# Antibody mutations at the interface with CbpM

The starting design is an antibody Fv modelled against the chaperone modulatory protein CbpM from Betaproteobacteria.

Target: MRTPNQRHSHEEWEHTTEEVDLKIVQLAVMCNIRLLEPGVINRVLDNDTSLCHSDHQGAFEQLRGMVFLHYEIQKRLAGELGAADAAEVVARVRQHLLVRVGTQLGTPR

Starting design: VH: QVQLQQSGPELVRPGASVKISCKASGYNFINGAINWVKQRPGQGLEWIGWIFPLRGATKYNEKFKGKATLTVDKSSSTAFMQLSSLTSEDSAVYFCATAVNLYSEYWGQGTTVTVSS VL: DIVMTQAAFSNPVTLGTSASISCRSSKSIEEDDIYTDLYWYLQRPGQSPQLLIYRISKRASGVPDRFSGSGSGTDFALRISRVEAEDVGVYYCGQDEYARLTFGTGTKLELK

Numbering is sequential along each chain; antibody residues are marked VH or VL, and unmarked residues are the target's. All structures and binding effects described here come from computational prediction, not from experiment.

The Fv sits on a largely helical surface. In CDR-H2, VH Phe52 rests against Trp13, Leu69, Ile73 and Arg76, while CDR-H3 reaches Leu45, Phe68 and Arg64. The VL loops cover Lys75 through Gly79. Each variant is compared with the parent sequence, meaning the best design up to that point.

## The VH loops and the Lys75 region

The first variant combines VH L102I with VL D96Y. VH Leu102 lies against Leu45 and Phe68, and VL Asp96 forms a salt bridge with Lys75. The pair is predicted to impair binding, and no reliable pose emerges. Losing the charge pair could be responsible, as could isoleucine's branching near the backbone.

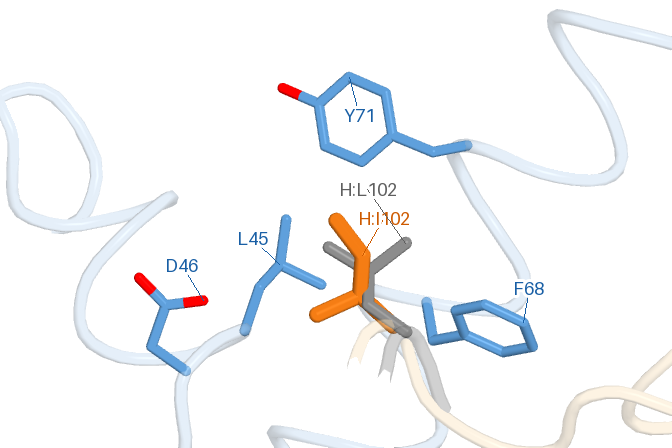
VH L102I near Leu45, Asp46, Phe68 and Tyr71, with the old side chain gray, the new one orange and target residues blue. Dashes in these pictures mark polar contacts in a single prediction; the text goes by what most predictions agree on, which may be fewer bonds.

VH N31L replaces an asparagine that grazes Met66, Phe68 and Leu69, while VL D96L alters the Lys75 partner again. This variant is a poorer predicted binder, with an uncertain placement. Both variants so far remove the carboxylate of VL Asp96, which suggests that it matters, although neither isolates it.

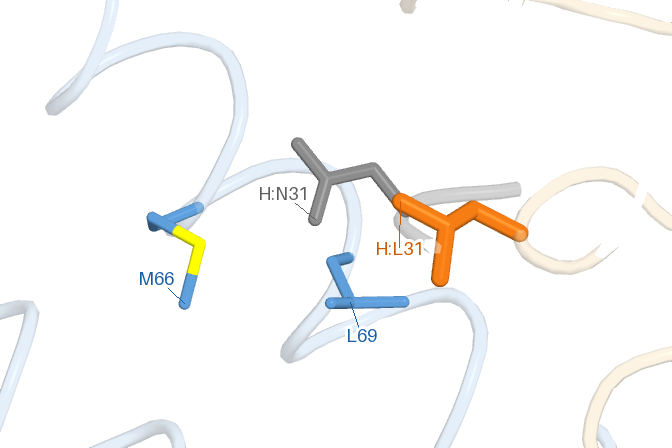
VH N31L beside Met66 and Leu69.

Next come VH N101G and VL I34D, at residues that lightly touch Phe68 and the Gln74–Lys75 pair, respectively. The calculation disfavors them and cannot place the Fv with confidence. Such faint original contacts explain little, though glycine may loosen CDR-H3.

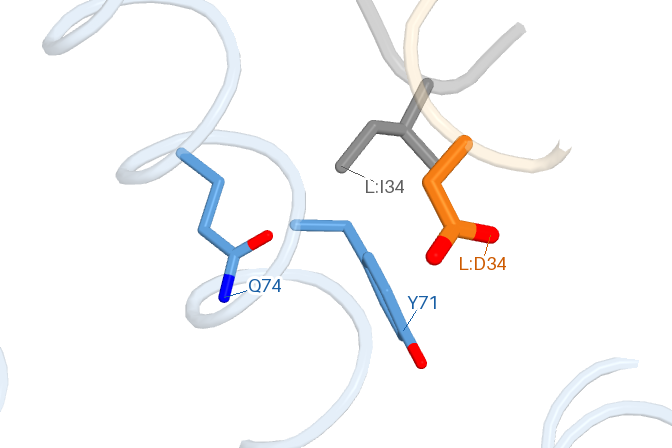
VL I34D beside Tyr71 and Gln74.

## The Leu45–Phe68 patch and its surroundings

VH A33Q lengthens a side chain that just reaches Arg76, and VH L102P changes the residue on Leu45 and Phe68. Together they are predicted to be beneficial, and the variant becomes the parent sequence. VH Gln33 packs against Glu72 and Arg76, and VH Pro102 keeps both hydrophobic contacts. Elsewhere, VL Lys58 gains a salt bridge to Asp46, though VL Asp96 comes close to the like-charged Glu72. Proline may stiffen the loop in a suitable shape, but the credit cannot be divided.

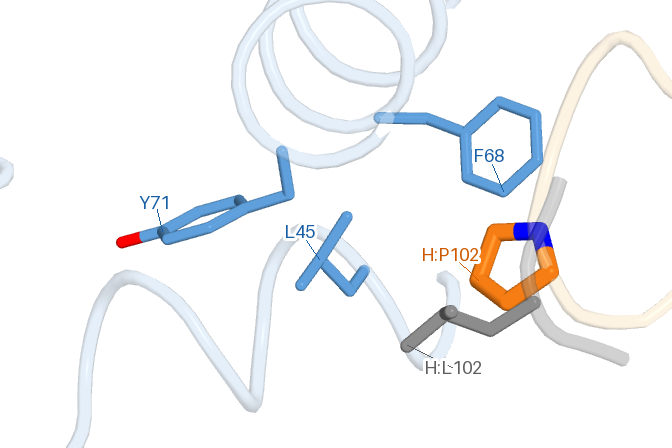
VH L102P with Leu45, Phe68 and Tyr71.

VL I34Y and VL R55W put aromatic rings at marginal positions, where the isoleucine brushes Gln74 and Lys75 and the arginine brushes Asn42. The combination is predicted to be strongly deleterious. With no trustworthy pose, crowding by the rings is only a possible explanation.

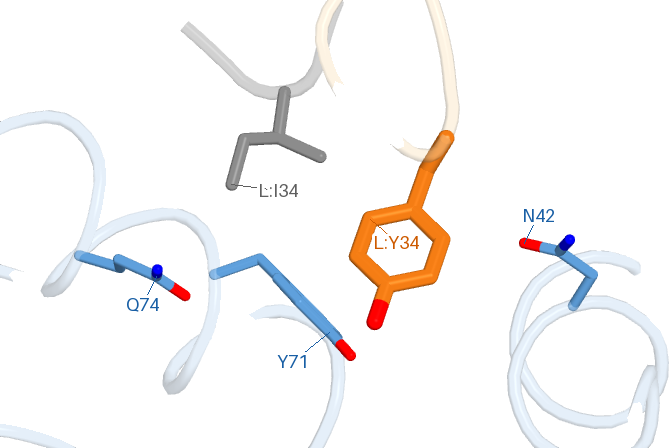
VL I34Y, overlaid on the parent's pose, with Asn42, Tyr71 and Gln74.

VH A57G and VH P102A trim the residues lying on Trp13 and on the Leu45–Phe68 patch, respectively. Predicted binding is impaired. VH Gly57 has no consistent target contact, and VH Ala102 keeps Phe68 but loses Leu45. Reduced nonpolar packing is a likely cause, perhaps with added loop flexibility.

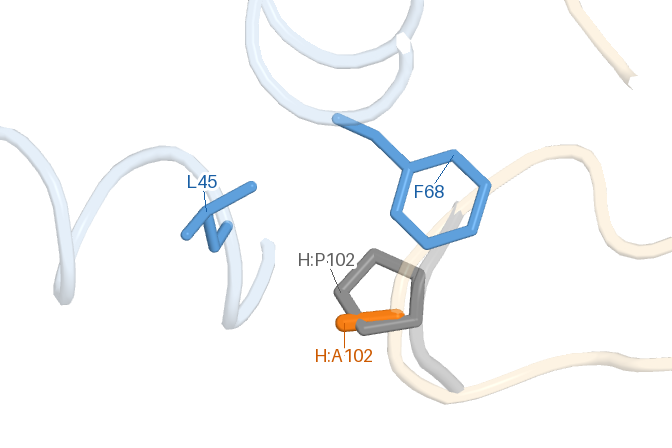
VH P102A with Leu45 and Phe68.

## CDR-H2 and neighbouring loops

VH F52D changes the ring nestled among Trp13, Thr16, Leu69 and Ile73, and VL I34W enlarges the residue skirting Gln74 and Lys75. The result is a much poorer predicted binder whose position is unresolved. A carboxylate would be costly to bury among these mostly nonpolar groups, though the tryptophan may also contribute.

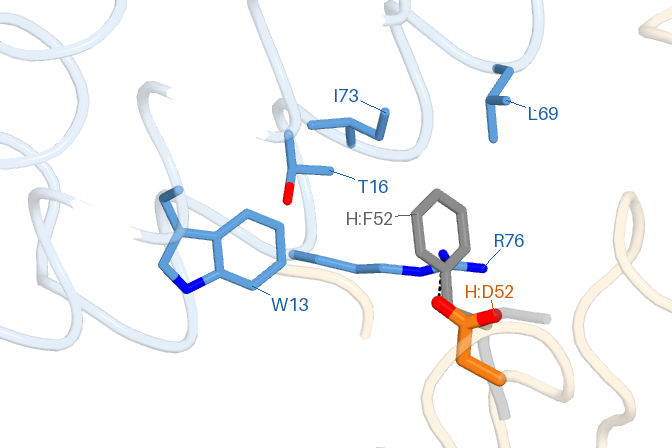
VH F52D among Trp13, Thr16, Leu69, Ile73 and Arg76.

VH K59L and VL D37E alter residues that form salt bridges with Glu80 and Lys75, respectively. The calculation strongly disfavors this variant and finds no dependable arrangement. Leucine cannot pair with Glu80, and glutamate, while keeping the charge, may be too long for the original geometry.

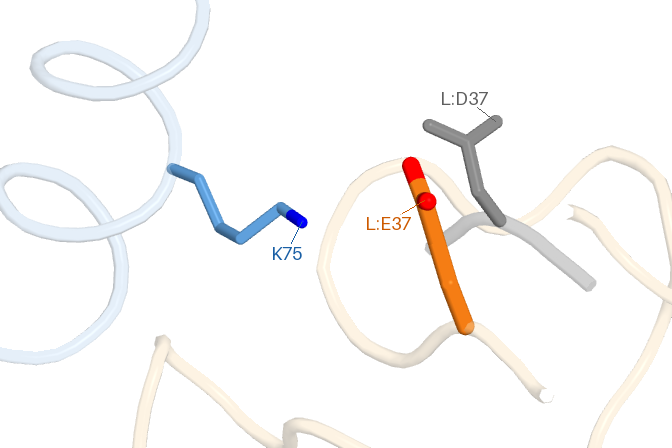
VL D37E beside Lys75.

VH F52Q revisits the Trp13–Leu69–Ile73 cluster, alongside VH A99P at a residue resting on Phe68. These mutations are predicted to be harmful. VH Pro99 stays on Phe68, but VH Gln52 only skims Trp13, Ile73 and Arg76, and VH Ala57 loses Trp13. Both polar replacements of VH Phe52 are consistent with a site that prefers a large hydrophobic side chain.

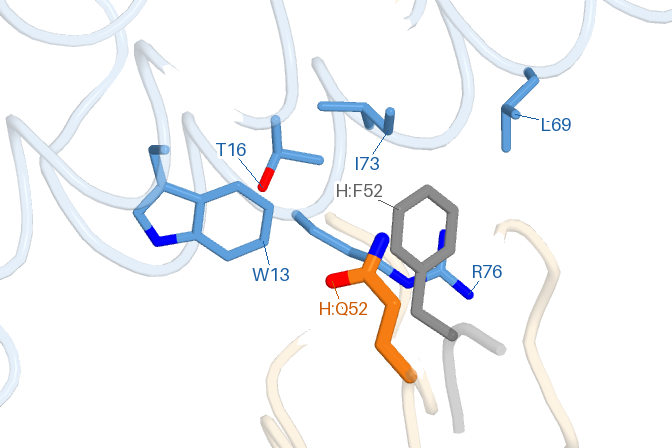
VH F52Q among Trp13, Thr16, Leu69, Ile73 and Arg76.

## Around Arg64, Arg76 and Thr16

VH W50Q replaces a ring lying on Trp13 and Arg76. It comes with VH Y103D, where the tyrosine contacts Asn47 and Arg64 and hydrogen-bonds to the latter. This pair is predicted to improve binding and is carried forward. The pose shifts, with VH Gln50 hydrogen-bonding to Arg76 and VH Asp103 forming a salt bridge with Arg64. Polar partners for these arginines plausibly outweigh the lost aromatic packing.

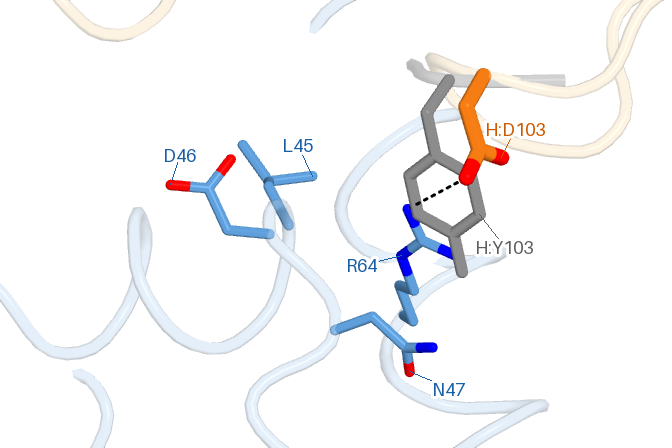
VH Y103D with Leu45, Asp46, Asn47 and Arg64.

VH N31Y enlarges a residue now touching Met66. VH R55Q replaces an arginine that bridges to Glu12 and Glu19 and lies along His15 and Thr16. The variant is favored by the calculation and becomes the parent sequence. VH Tyr31 spreads across Lys23, Met66 and Leu69, while VH Gln55 packs on Trp13 and Thr16 and hydrogen-bonds to the threonine. As the Fv shifts again, Arg76 trades its hydrogen bond with VH Gln50 for a backbone hydrogen bond with VH Thr58. Closer packing may be worth more here than salt bridges, which often contribute little when exposed to water.

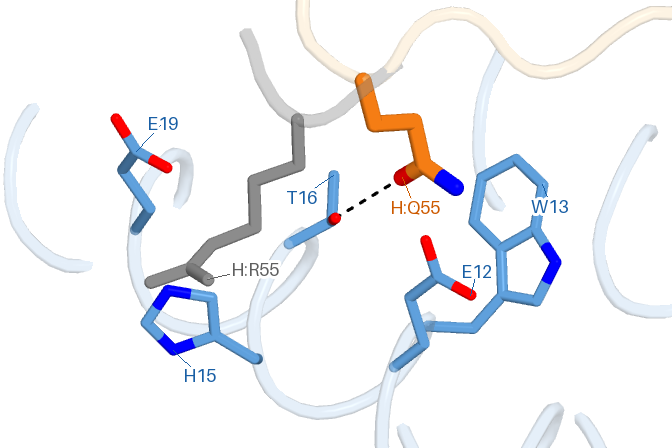
VH R55Q with Glu12, Trp13, His15, Thr16 and Glu19.

VH Q33A restores alanine where the glutamine now scarcely reaches Glu72, and VH A57S adds a hydroxyl to the residue on Trp13. The predicted effect is neutral, so the parent sequence stays. VH Ala33 grazes Arg76, VH Ser57 grazes Trp13, and Arg76 returns to hydrogen-bonding with VH Gln50. VH Gln33 therefore seems dispensable in this background, unless the effects cancel.

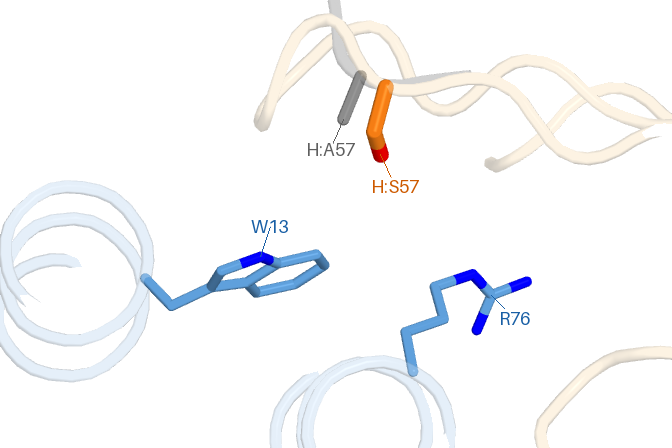
VH A57S with Trp13 and Arg76.

## The flanks of the interface

VH N101F replaces an asparagine that lies against Arg64 and hydrogen-bonds to the Gly65 backbone. Its companion, VL Y98R, changes the ring covering Ala78 and Gly79. The variant is a poorer predicted binder. VH Phe101 packs along Glu61, Arg64 and Gly65 without the hydrogen bond. VL Arg98 still reaches Ala78 and Gly79, but VL Tyr35 loses Ala78. A positive charge may be ill suited to this small nonpolar patch near Lys75 and Arg76.

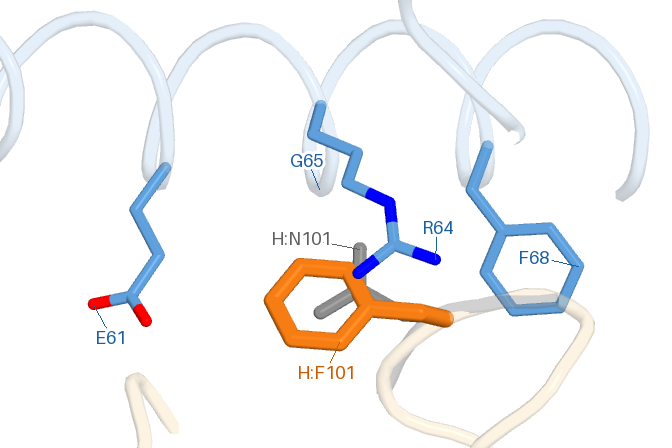
VH N101F with Glu61, Arg64, Gly65 and Phe68.

VH N101F is now paired with VH K59S, which shortens a lysine pressed against the like-charged Arg76. This combination is predicted to be harmless but no better, and is not kept. VH Phe101 packs as before, VH Ser59 hardly meets Arg76, and VL Asp37 regains its salt bridge with Lys75. The comparison casts suspicion on VL Y98R, although relief of repulsion could be masking a cost of the phenylalanine.

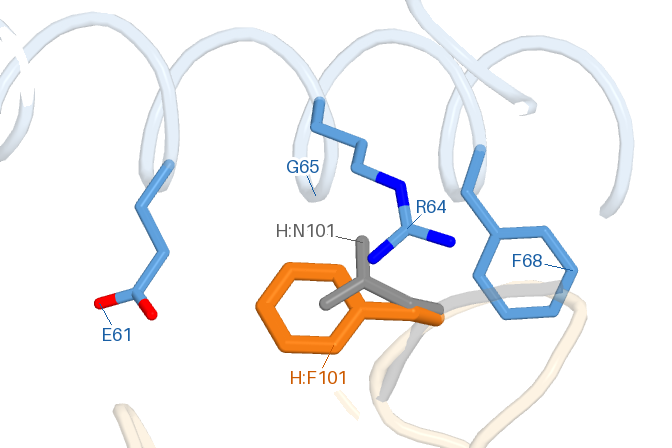
VH N101F, in the variant with VH K59S, beside Glu61, Arg64, Gly65 and Phe68.

VH Q55R restores arginine at the residue that touches Trp13 and hydrogen-bonds to Thr16, while VL Y98R again replaces the ring on Ala78 and Gly79. The pair is predicted to be deleterious. VH Arg55 lies on His15 and Thr16 without that hydrogen bond or its former salt bridges. VL Arg98 makes only glancing contact with Lys75, Ala78, Gly79 and Ala83. Either could account for the decline.

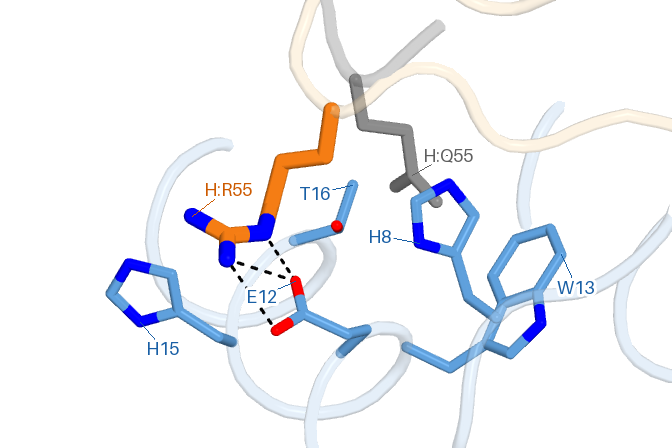
VH Q55R with His8, Glu12, Trp13, His15 and Thr16.

## The resulting interface

The best design carries VH N31Y, A33Q, W50Q, R55Q, L102P and Y103D, with VL unchanged. It is a far better predicted binder than the starting design, and its interface is modelled with confidence.

Final design: VH: QVQLQQSGPELVRPGASVKISCKASGYNFIYGQINWVKQRPGQGLEWIGQIFPLQGATKYNEKFKGKATLTVDKSSSTAFMQLSSLTSEDSAVYFCATAVNPDSEYWGQGTTVTVSS VL: DIVMTQAAFSNPVTLGTSASISCRSSKSIEEDDIYTDLYWYLQRPGQSPQLLIYRISKRASGVPDRFSGSGSGTDFALRISRVEAEDVGVYYCGQDEYARLTFGTGTKLELK

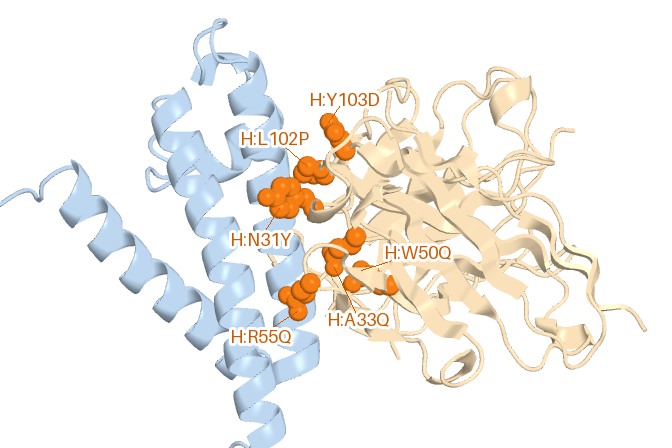
The final complex, with the target pale blue, the Fv pale orange and side chains that differ from the start as orange spheres.

The predictions favor nonpolar packing on the target's hydrophobic patches: VH Phe52 among Trp13, Leu69 and Ile73, VH Tyr31 over Met66 and Leu69, and VH Pro102 on Leu45 and Phe68. VL Tyr98 suits the small residues Ala78 and Gly79. Around these, they favor acids opposite basic residues, with VH Asp103 at Arg64 and VL Asp96 at Lys75, and neutral hydrogen bonding from VH Gln55 to Thr16. VH positions 33 and 101 appear more tolerant.

Because mutations always come in pairs, these preferences remain inferences. The calculations argue against polar residues at VH 52, trimming VH 57 and 102 together, removing the acid at VL 96, arginine at VL 98, and aromatic or acidic replacements for VL Ile34, which ends up packed against Tyr71.